# Fitting a helical binder to a MarR-family regulator

Let's begin with an arginine. It sits on a helix of our target, a DNA-binding transcriptional regulator of the MarR family, and offers a partner both a positive charge and a long stem to lean against. Facing it is a 94-residue minibinder, which we follow through its mutations. All the structures and outcomes here are computed predictions, and none has been confirmed by measurement.

Here is the target: MDASTPSVATQPNDAASDFGHRTLNERPGFLIRRLHQIHVALFMEECAPEGITPVQYSLLTALAQLGPSEQVVLSRAVGLDRANTADVIIRLAQRKLLQSRVSRTDRRKKVAELTEIGRAVLARLETRVARAHERTIAALPAEARETFLDYLHLLVERNTEHSRGPLGNAGGQRNAARID

And here is the starting binder: MSDDEDDEAFMEALIRRIFEQAAAEGSSVAEILAAYEDAHVSLVMRRFRKRHPGREPSEDDLWSAMKEVHESPMFQRADRQFFEQLAERLAASQ

The two are predicted to dock like this:
């Protein structure tokens, strides 16, 4: 008997109370990580012609929604640390999808803003990204998909304080935000 | 040795290692992207520390160093190479 298997008194319907005892493939943290890996692969398949990664797309989308924004605002909006956010901004600026300018209120700060080229790329990506997301959840019954998204939104919204990236990541994590 | 030649060799080695590891271990696209993002930050920090030993970069220092690297033709070639190899890997797995 796998040590992760619930006790005889525990049934699948009681899963919420016994997550620590589930097999690896049944744990929500593992499932979330595997689903993320699957989604990233599908995203890159669909979006390869534009050469835009999921993080880059998130930053462009944040700019479309928020308007001109400082790096710290974008960092919080997309859940990246400052080094990764700066890297993404500069790479997208090199492609002319956004531009940086000095803040009107603090000349030491930079403000990123979508260009017309960036808006055109987002428009071209809209259908491709939609297909990537549809493929990610396609195994769900059609009537269950909105509820699934509602639950994801609820979990993210209620736990936002846990999503902040640490300043100057330490250790060997695979987060691209590693500094030194 | 010029900074550009040194940086080019560094990035070529990292990209090669990323895809060699992916082929050997079956790395996910997410893992490949994360490793490449780590390579960017590593290159920028390596170059900054060579020029300013013992100094930690301020936010302005980091921004300037990143801009210099990303605007170089060497890095733009490396970036294009990376995404071409990623696309080939994605096509092979279809």
């Amino acid at each position: 008997m796998d040590a992760s298997t619930p006790s005889v008194a525990t049934q699948p319907n009681d899963a919420a109370s016994d997550f620590g005892h589930r097999t690896l493939n049944e744990r929500p943290g593992f499932l979330i990580r595997r689903l993320h890996q699957i989604h990233v692969a599908l995203f890159m398949e669909e979006c390869a012609p534009e050469g835009i990664t999921p993080v880059q797309y998130s930053l462009l989308t944040a700019l479309a929604q928020l308007g001109p924004s400082e790096q710290v605002v974008l960092s919080r909006a997309v859940g990246l640390d400052r080094a990764n956010t700066a890297d993404v901004i500069i790479r997208l600026a090199q492609r002319k999808l956004l531009q940086s300018r000095v803040s009107r209120t603090d000349r030491r700060k930079k403000v990123a803003e979508l260009t017309e080229i960036g808006r055109a790329v987002l428009a071209r990506l809209e259908t491709r990204v939609a297909r990537a997301h549809e493929r990610t959840i396609a195994a769900l019954p059609a009537e269950a998909r909105e509820t699934f998204l509602d639950y994801l939104h609820l979990l993210v919204e209620r736990n936002t304080e846990h999503s902040r990236g640490p300043l100057g990541n330490a250790g060997g994590q695979r987060n691209a935000a590693r500094i030194d | 040795m010029s900074d550009d030649e040194d940086d080019e060799a560094f990035m070529e080695a990292l990209i090669r290692r990323i895809f060699e590891q992916a082929a050997a271990e079956g790395s996910s696209v997410a893992e490949i992207l994360a490793a490449y993002e780590d390579a960017h930050v590593s290159l920028v920090m390596r170059r900054f520390r060579k020029r300013h030993p013992g100094r930690e970069p301020s936010e302005d220092d980091l921004w300037s160093a990143m801009k210099e690297v990303h605007e170089s033709p060497m890095f733009q070639r490396a970036d294009r190479q990376f995404f071409e190899q990623l696309a080939e890997r994605l096509a092979a797995s279809q």

Our arginine is target Arg91, which starts in a salt bridge with binder Asp79. The binder's third helix lies along the target from Arg82 to Arg91, while its second and fourth helices also reach a patch around target Met44 and Thr53.

## 1. Glu59→Asp, Lys67→Leu and Ala87→Tyr

For predicted binding, the combination of Glu59→Asp, Lys67→Leu and Ala87→Tyr is highly beneficial. In binder helix 3, the shorter Asp59 keeps the salt bridge to target Arg82, and Leu67 settles against target Ile90, which the lysine only grazed. In helix 4, Tyr87 reaches target Met44 and Ala48, where alanine made no lasting contact. Covering more nonpolar surface plausibly helps, though we cannot credit any one mutation. This variant becomes the running best.

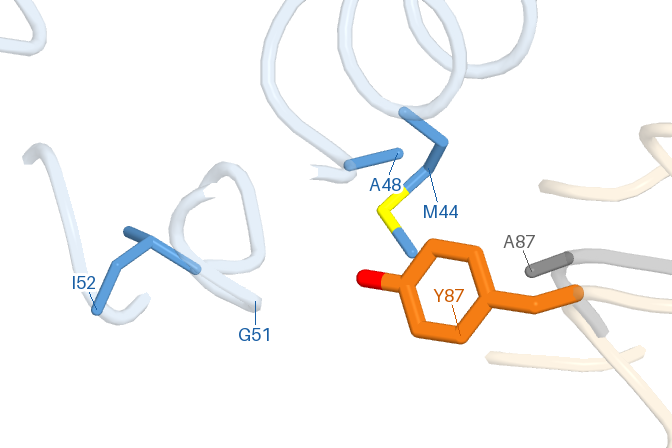
Ala87→Tyr, with the old side chain in gray, the new one in orange, and target Met44, Ala48, Gly51 and Ile52 in blue. Throughout, dashed lines are the polar contacts of just the one model drawn; the description keeps to bonds found in a majority of the models.

## 2. Ser28→Tyr, Leu86→Trp and Leu90→Met

With Ser28→Tyr, Leu86→Trp and Leu90→Met, the binder is predicted to underperform the running best. Tyr28, in a loop, adds a hydrogen bond to target Arg34, and Trp86 rests on target Met44. But binder residues 87 and 90 both lose hold of that methionine, and hydrogen bonds to target Arg91 and Glu45 disappear. Perhaps the new side chains disturb a patch that was already well filled. We leave them behind.

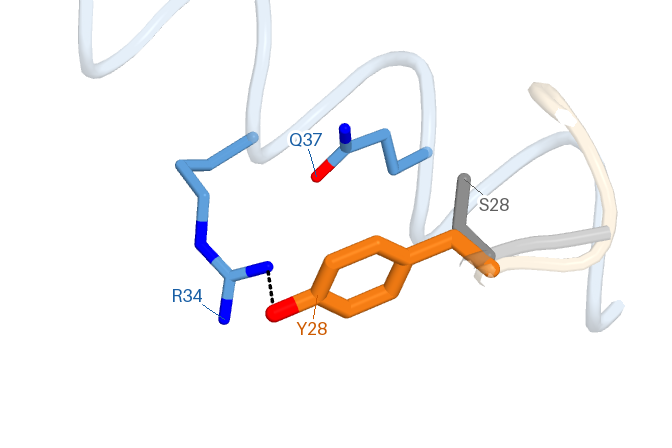
Ser28→Tyr beside target Arg34 and Gln37.

## 3. Val41→Ile, Arg49→Gly and Leu62→Glu

Swapped into the running best, Val41→Ile, Arg49→Gly and Leu62→Glu do not appreciably alter modelled binding. Binder residue 41 still meets target Ala83, and residue 49 has no stable partner either way. Glu62 trades a nonpolar contact with target Ala83 for a salt bridge to target Arg82, so gains and losses may cancel. None is kept.

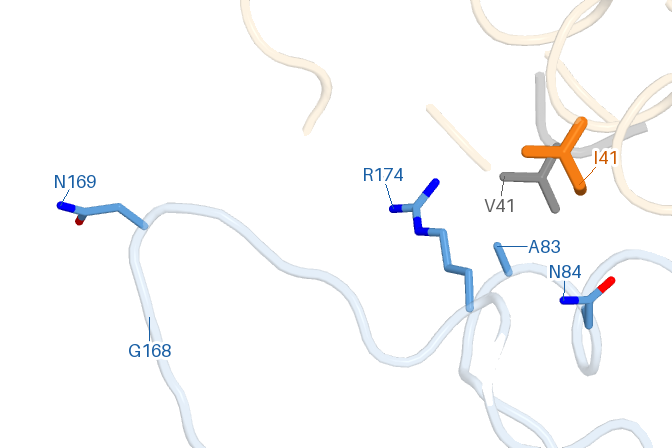
Val41→Ile with target Ala83, Asn84, Gly168, Asn169 and Arg174.

## 4. Asp79→Glu

Should the binder carry Asp79→Glu, its affinity is expected to fall sharply. Notice that this helix 4 residue keeps its salt bridge to target Arg91 and even adds packing against it, so the contacts alone don't explain the drop. One possibility is that the extra methylene forces an awkward geometry on the pair. Asp79 stays.

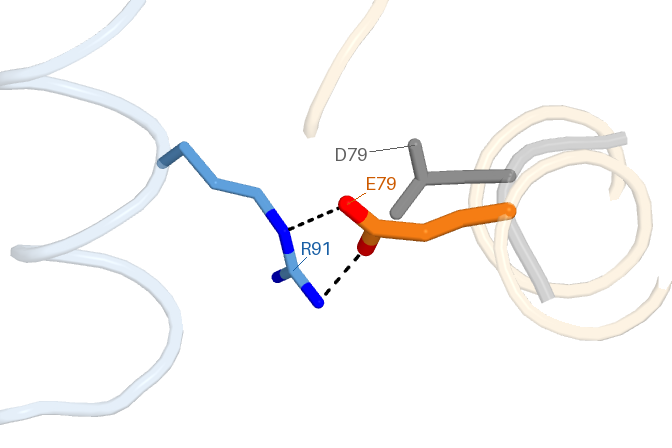
Asp79→Glu opposite target Arg91.

## 5. Trp63→Leu

The Trp63→Leu variant is predicted to engage the target more strongly than the running best does. From helix 3, leucine covers target Ala86, Ile89 and Ile90, as tryptophan did, but no longer reaches target Lys110. Elsewhere, binder Val41 and Met45 gain contacts and the backbone of binder Pro57 hydrogen-bonds to target Arg82, while binder His40 loses its bonds to target Asp87 and Arg91. The smaller side chain may let the helices seat more comfortably. We carry Leu63 forward.

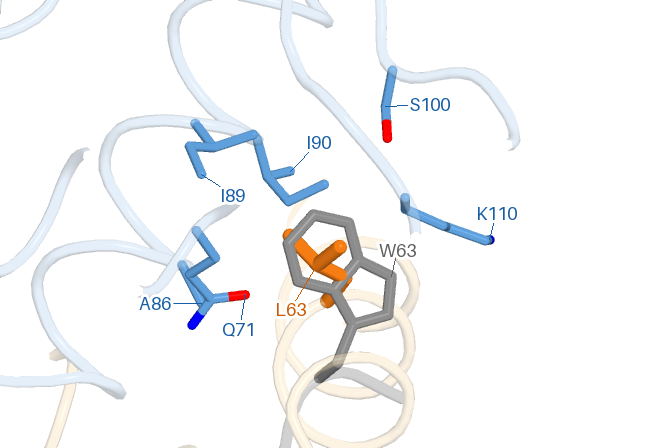
Trp63→Leu among target residues including Ala86, Ile89, Ile90 and Lys110.

## 6. Met66→Ala

With Met66→Ala, computed engagement of the target persists essentially unchanged. The methionine, in helix 3, spans target Ala83, Ala86, Asp87 and Ile90, whereas alanine reaches only Ile90. Apparently a side chain can touch a broad area and add little net benefit. The running best stands.

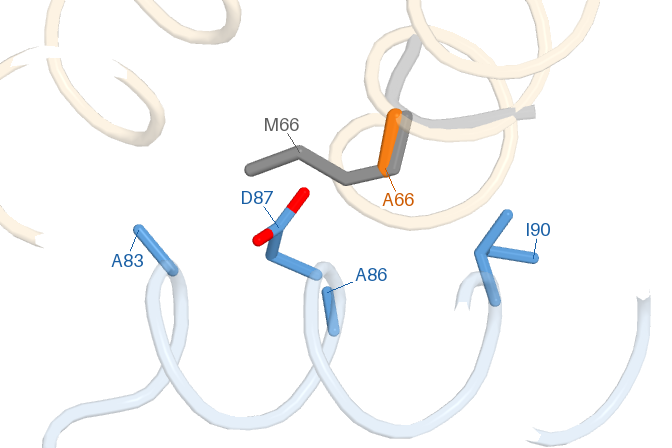
Met66→Ala facing target Ala83, Ala86, Asp87 and Ile90.

## 7. Leu67→Ser

For predicted binding, Leu67→Ser is neutral. Serine still contacts target Ile90, and binder His40 regains its hydrogen bond to target Asp87. So a large nonpolar side chain seems dispensable here, which cautions us against crediting leucine for the first variant's gain. Serine is not adopted.

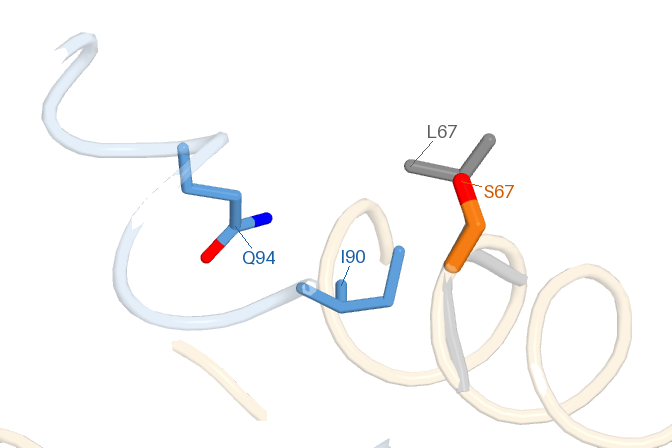
Leu67→Ser near target Ile90 and Gln94.

## 8. Phe83→Trp

Given Phe83→Trp, the modelled binder performs like the running best. Either ring, projecting from helix 4, lies against target Thr53. Among other small shifts, binder Leu33 moves from that threonine to target Met44. The larger ring seems to rearrange the packing without improving it, and Phe83 remains.

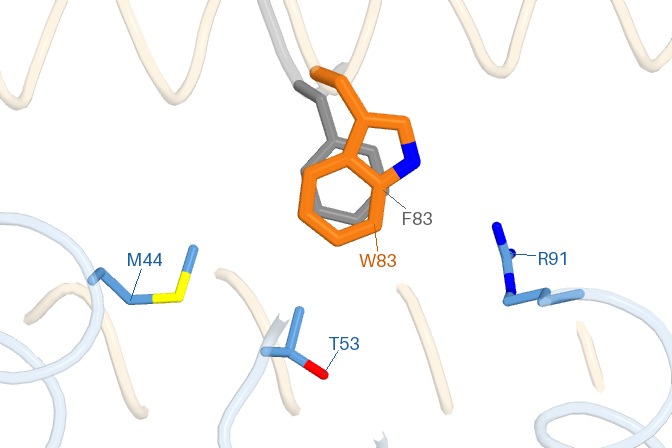
Phe83→Trp with target Met44, Thr53 and Arg91.

## 9. Asp38→Asn, His40→Val and Met66→Ala

Introduced together, Asp38→Asn, His40→Val and Met66→Ala boost predicted binding. In helix 2, Asn38 just brushes target Asn84, and Val40, like the histidine it replaces, only skims target Asp87 and Arg91. Ala66 again retains only target Ile90.

These contacts offer no clear explanation. Since Met66→Ala alone is neutral, the gain probably involves one or both helix 2 mutations, perhaps because asparagine and valine cost less to remove from water than the residues they replace. All three enter the running best.

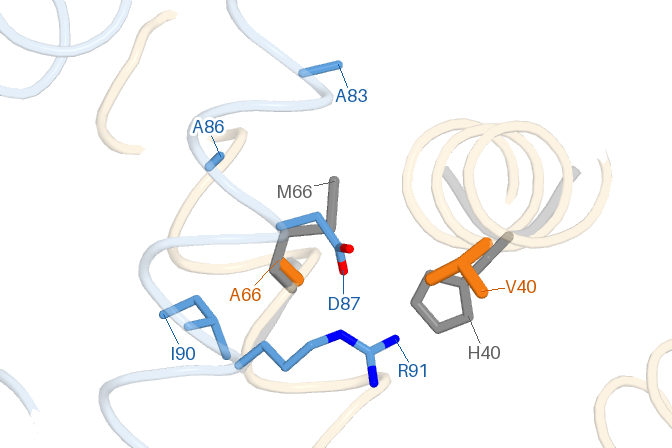
Met66→Ala and His40→Val alongside target Ala83, Ala86, Asp87, Ile90 and Arg91.

## 10. Ala13→Arg, Val44→Ile and Phe83→Trp

If the binder takes on Ala13→Arg, Val44→Ile and Phe83→Trp, its expected affinity holds steady. Arg13, in helix 1, finds no lasting partner on the target. Binder Ile44 makes fuller contact with target Asp87, and Trp83 stays on target Thr53. Extra hydrocarbon beside a charged residue may simply be worth little. We keep none of these.

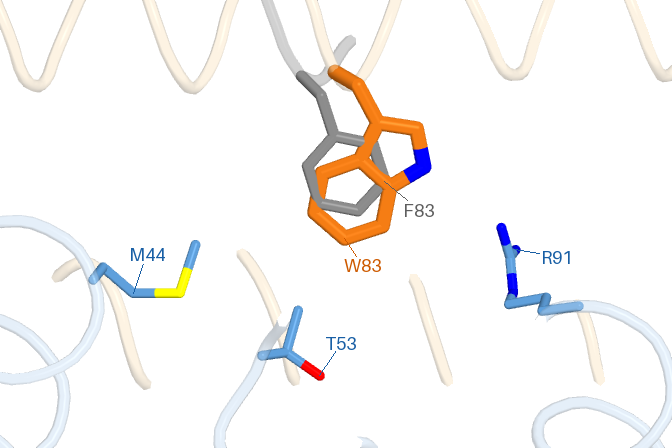
Phe83→Trp near target Met44, Thr53 and Arg91.

## 11. Gln94→Arg

The Gln94→Arg variant is predicted to engage the target about as strongly as the running best. The binder's last residue already touches target Glu45, and arginine adds a salt bridge to it. At a chain end, mobility and competition from water could offset that attraction. The binder keeps its glutamine.

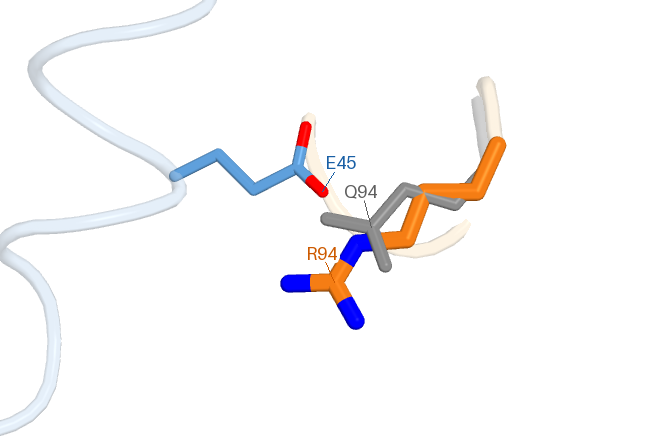
Binder Gln94→Arg beside target Glu45.

## 12. Ala30→Gln, Leu33→Phe and Tyr87→Phe

With Ala30→Gln, Leu33→Phe and Tyr87→Phe, modelled engagement wanes. Gln30 adds target His36 to its neighbors, Phe33 stays on target Thr53, and Phe87 still covers target Met44 and Ala48. However, binder Val29 loses target Met44, and binder Phe83 loses target Thr53. Added bulk on helix 2 may displace them, though the missing tyrosine hydroxyl could matter too. The variant is set aside.

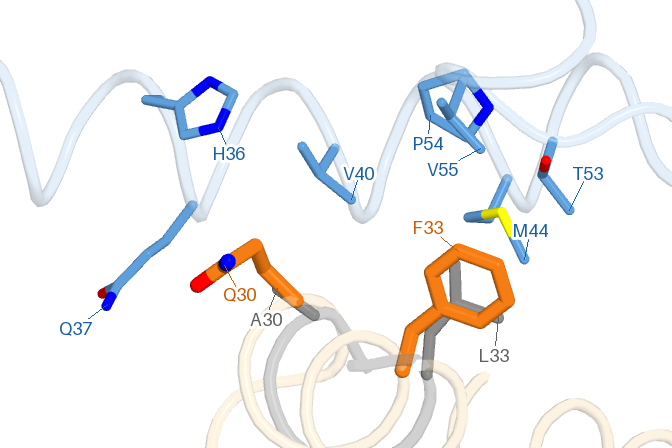
Ala30→Gln and Leu33→Phe with target residues including His36, Gln37, Val40, Met44 and Thr53.

## 13. Ser27→Leu, Val44→Ile and Phe83→Trp

For computed binding, the set of Ser27→Leu, Val44→Ile and Phe83→Trp is neutral. Binder residue 27, in a loop, forms no stable target contact before or after. Ile44 and Trp83 meet target Asp87 and Thr53 respectively, as in variant 10, and again the extra bulk brings no evident reward. The running best is unchanged.

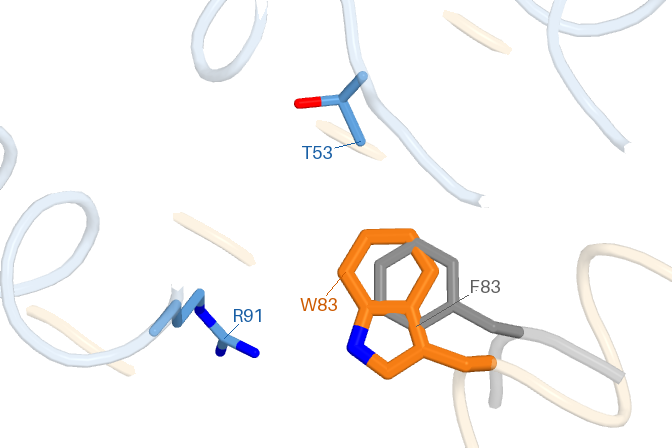
Phe83→Trp beside target Thr53 and Arg91.

## 14. Asp59→Glu, Phe75→Pro and Asp79→Leu

Carrying Asp59→Glu, Phe75→Pro and Asp79→Leu, the binder is predicted to fall far short of the running best. Its placement on the target is too uncertain for us to read new contacts, so we reason from the old ones. Leucine cannot replace the salt bridge from Asp79 to target Arg91, and proline may distort helix 4. Glu59 restores the starting residue, which could pair with target Arg82. We cannot separate the effects, and none goes forward.

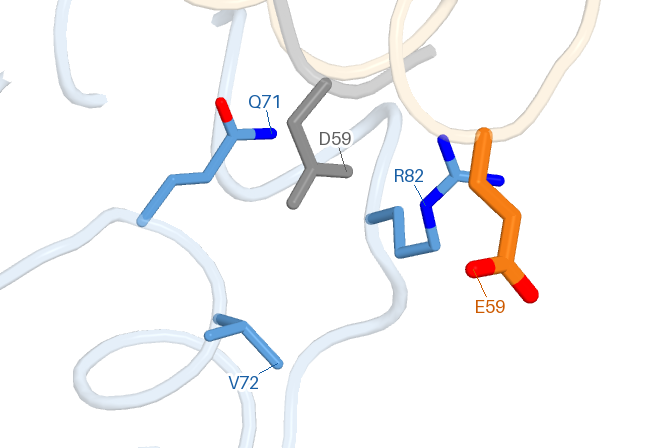
Asp59→Glu, with the variant laid onto the earlier design's pose, near target Gln71, Val72 and Arg82.

## 15. Ala30→Met, Asp79→Tyr and Gln94→Asn

Placed in the running best, Ala30→Met, Asp79→Tyr and Gln94→Asn severely impair predicted binding. Met30 extends to target His36, and Asn94 hydrogen-bonds to target Glu45. Tyr79 leans on target Arg91 and hydrogen-bonds to it, but the charge pair is gone. Given the result with glutamate, losing the short acid at binder position 79 is our leading suspect, although the other mutations may contribute. All are discarded.

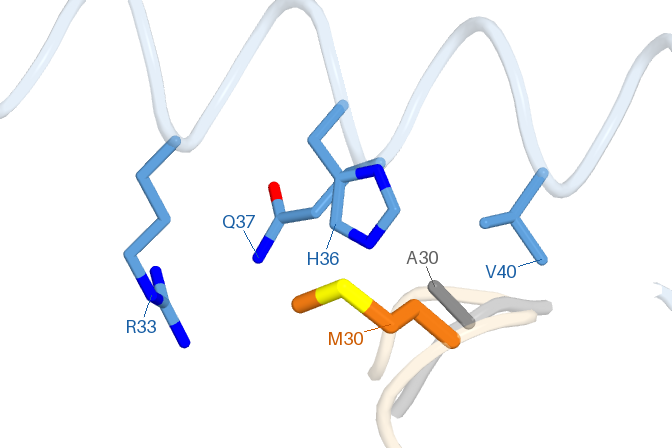
Ala30→Met facing target Arg33, His36, Gln37 and Val40.

## 16. Asp4→Ser

Should the binder carry Asp4→Ser, its predicted affinity stays about level. This position lies early in helix 1, where neither side chain has a lasting contact with the target, which probably explains the indifference. Asp4 is retained.

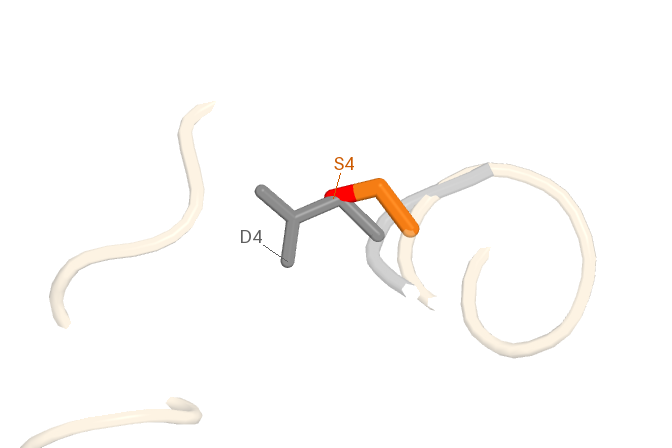
Asp4→Ser, with no target residue close enough to be drawn.

## 17. Val29→Ile

The Val29→Ile variant, as modelled, engages the target about as strongly as the running best. At the start of helix 2, both side chains nestle against target Ala41 and Met44. There seems to be room for another methyl group but little to gain from it, so Val29 stays.

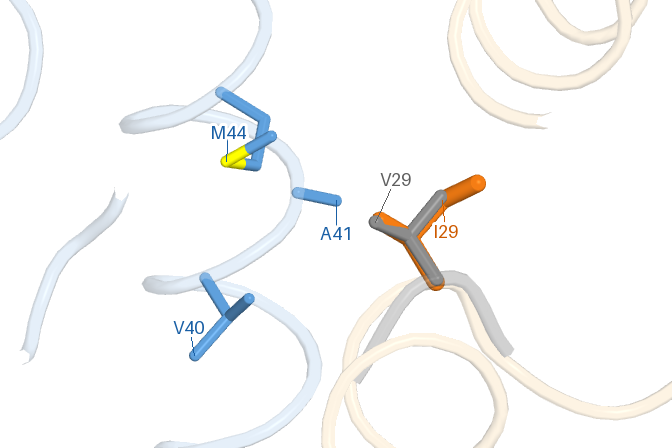
Val29→Ile against target Val40, Ala41 and Met44.

## What this target wants from a binder

The overall best is variant 9, predicted to bind far better than the starting design. It carries Asp38→Asn, His40→Val, Glu59→Asp, Trp63→Leu, Met66→Ala, Lys67→Leu and Ala87→Tyr.

Here is its sequence: MSDDEDDEAFMEALIRRIFEQAAAEGSSVAEILAAYENAVVSLVMRRFRKRHPGREPSDDDLLSAALEVHESPMFQRADRQFFEQLYERLAASQ

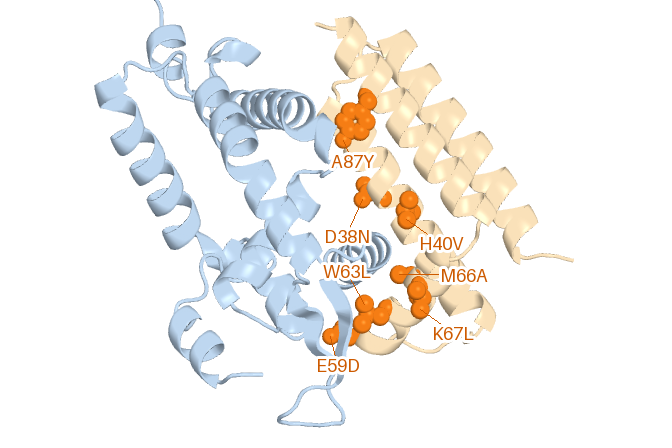
The whole final complex, with the target in pale blue, the binder in pale orange and the side chains that differ from the start as orange spheres.

So we return to our arginine. Opposite target Arg91, the predictions favor aspartate at binder position 79: every variant that replaces it fares far worse, even glutamate alone. The best design also pairs binder Asp59 with target Arg82 and hydrogen-bonds binder His70 to target Asp87, though neither is tested in isolation.

Over target Ala86, Ile89 and Ile90, the predictions favor leucine rather than tryptophan at binder position 63, while positions 66 and 67 tolerate small side chains. Around target Met44 and Thr53, the favored design offers a largely nonpolar surface made of binder Val29, Leu33, Phe83, Tyr87 and Leu90, with a small Ala30 alongside.

Besides leaving Asp79 alone, the predictions suggest avoiding further bulk around that patch once position 87 is filled, since such variants come out level or worse. Extra salt bridges from binder positions 62 and 94 bring no evident gain either. What they favor is a short acid at Arg91 and nonpolar side chains sized to fit the surfaces on either side.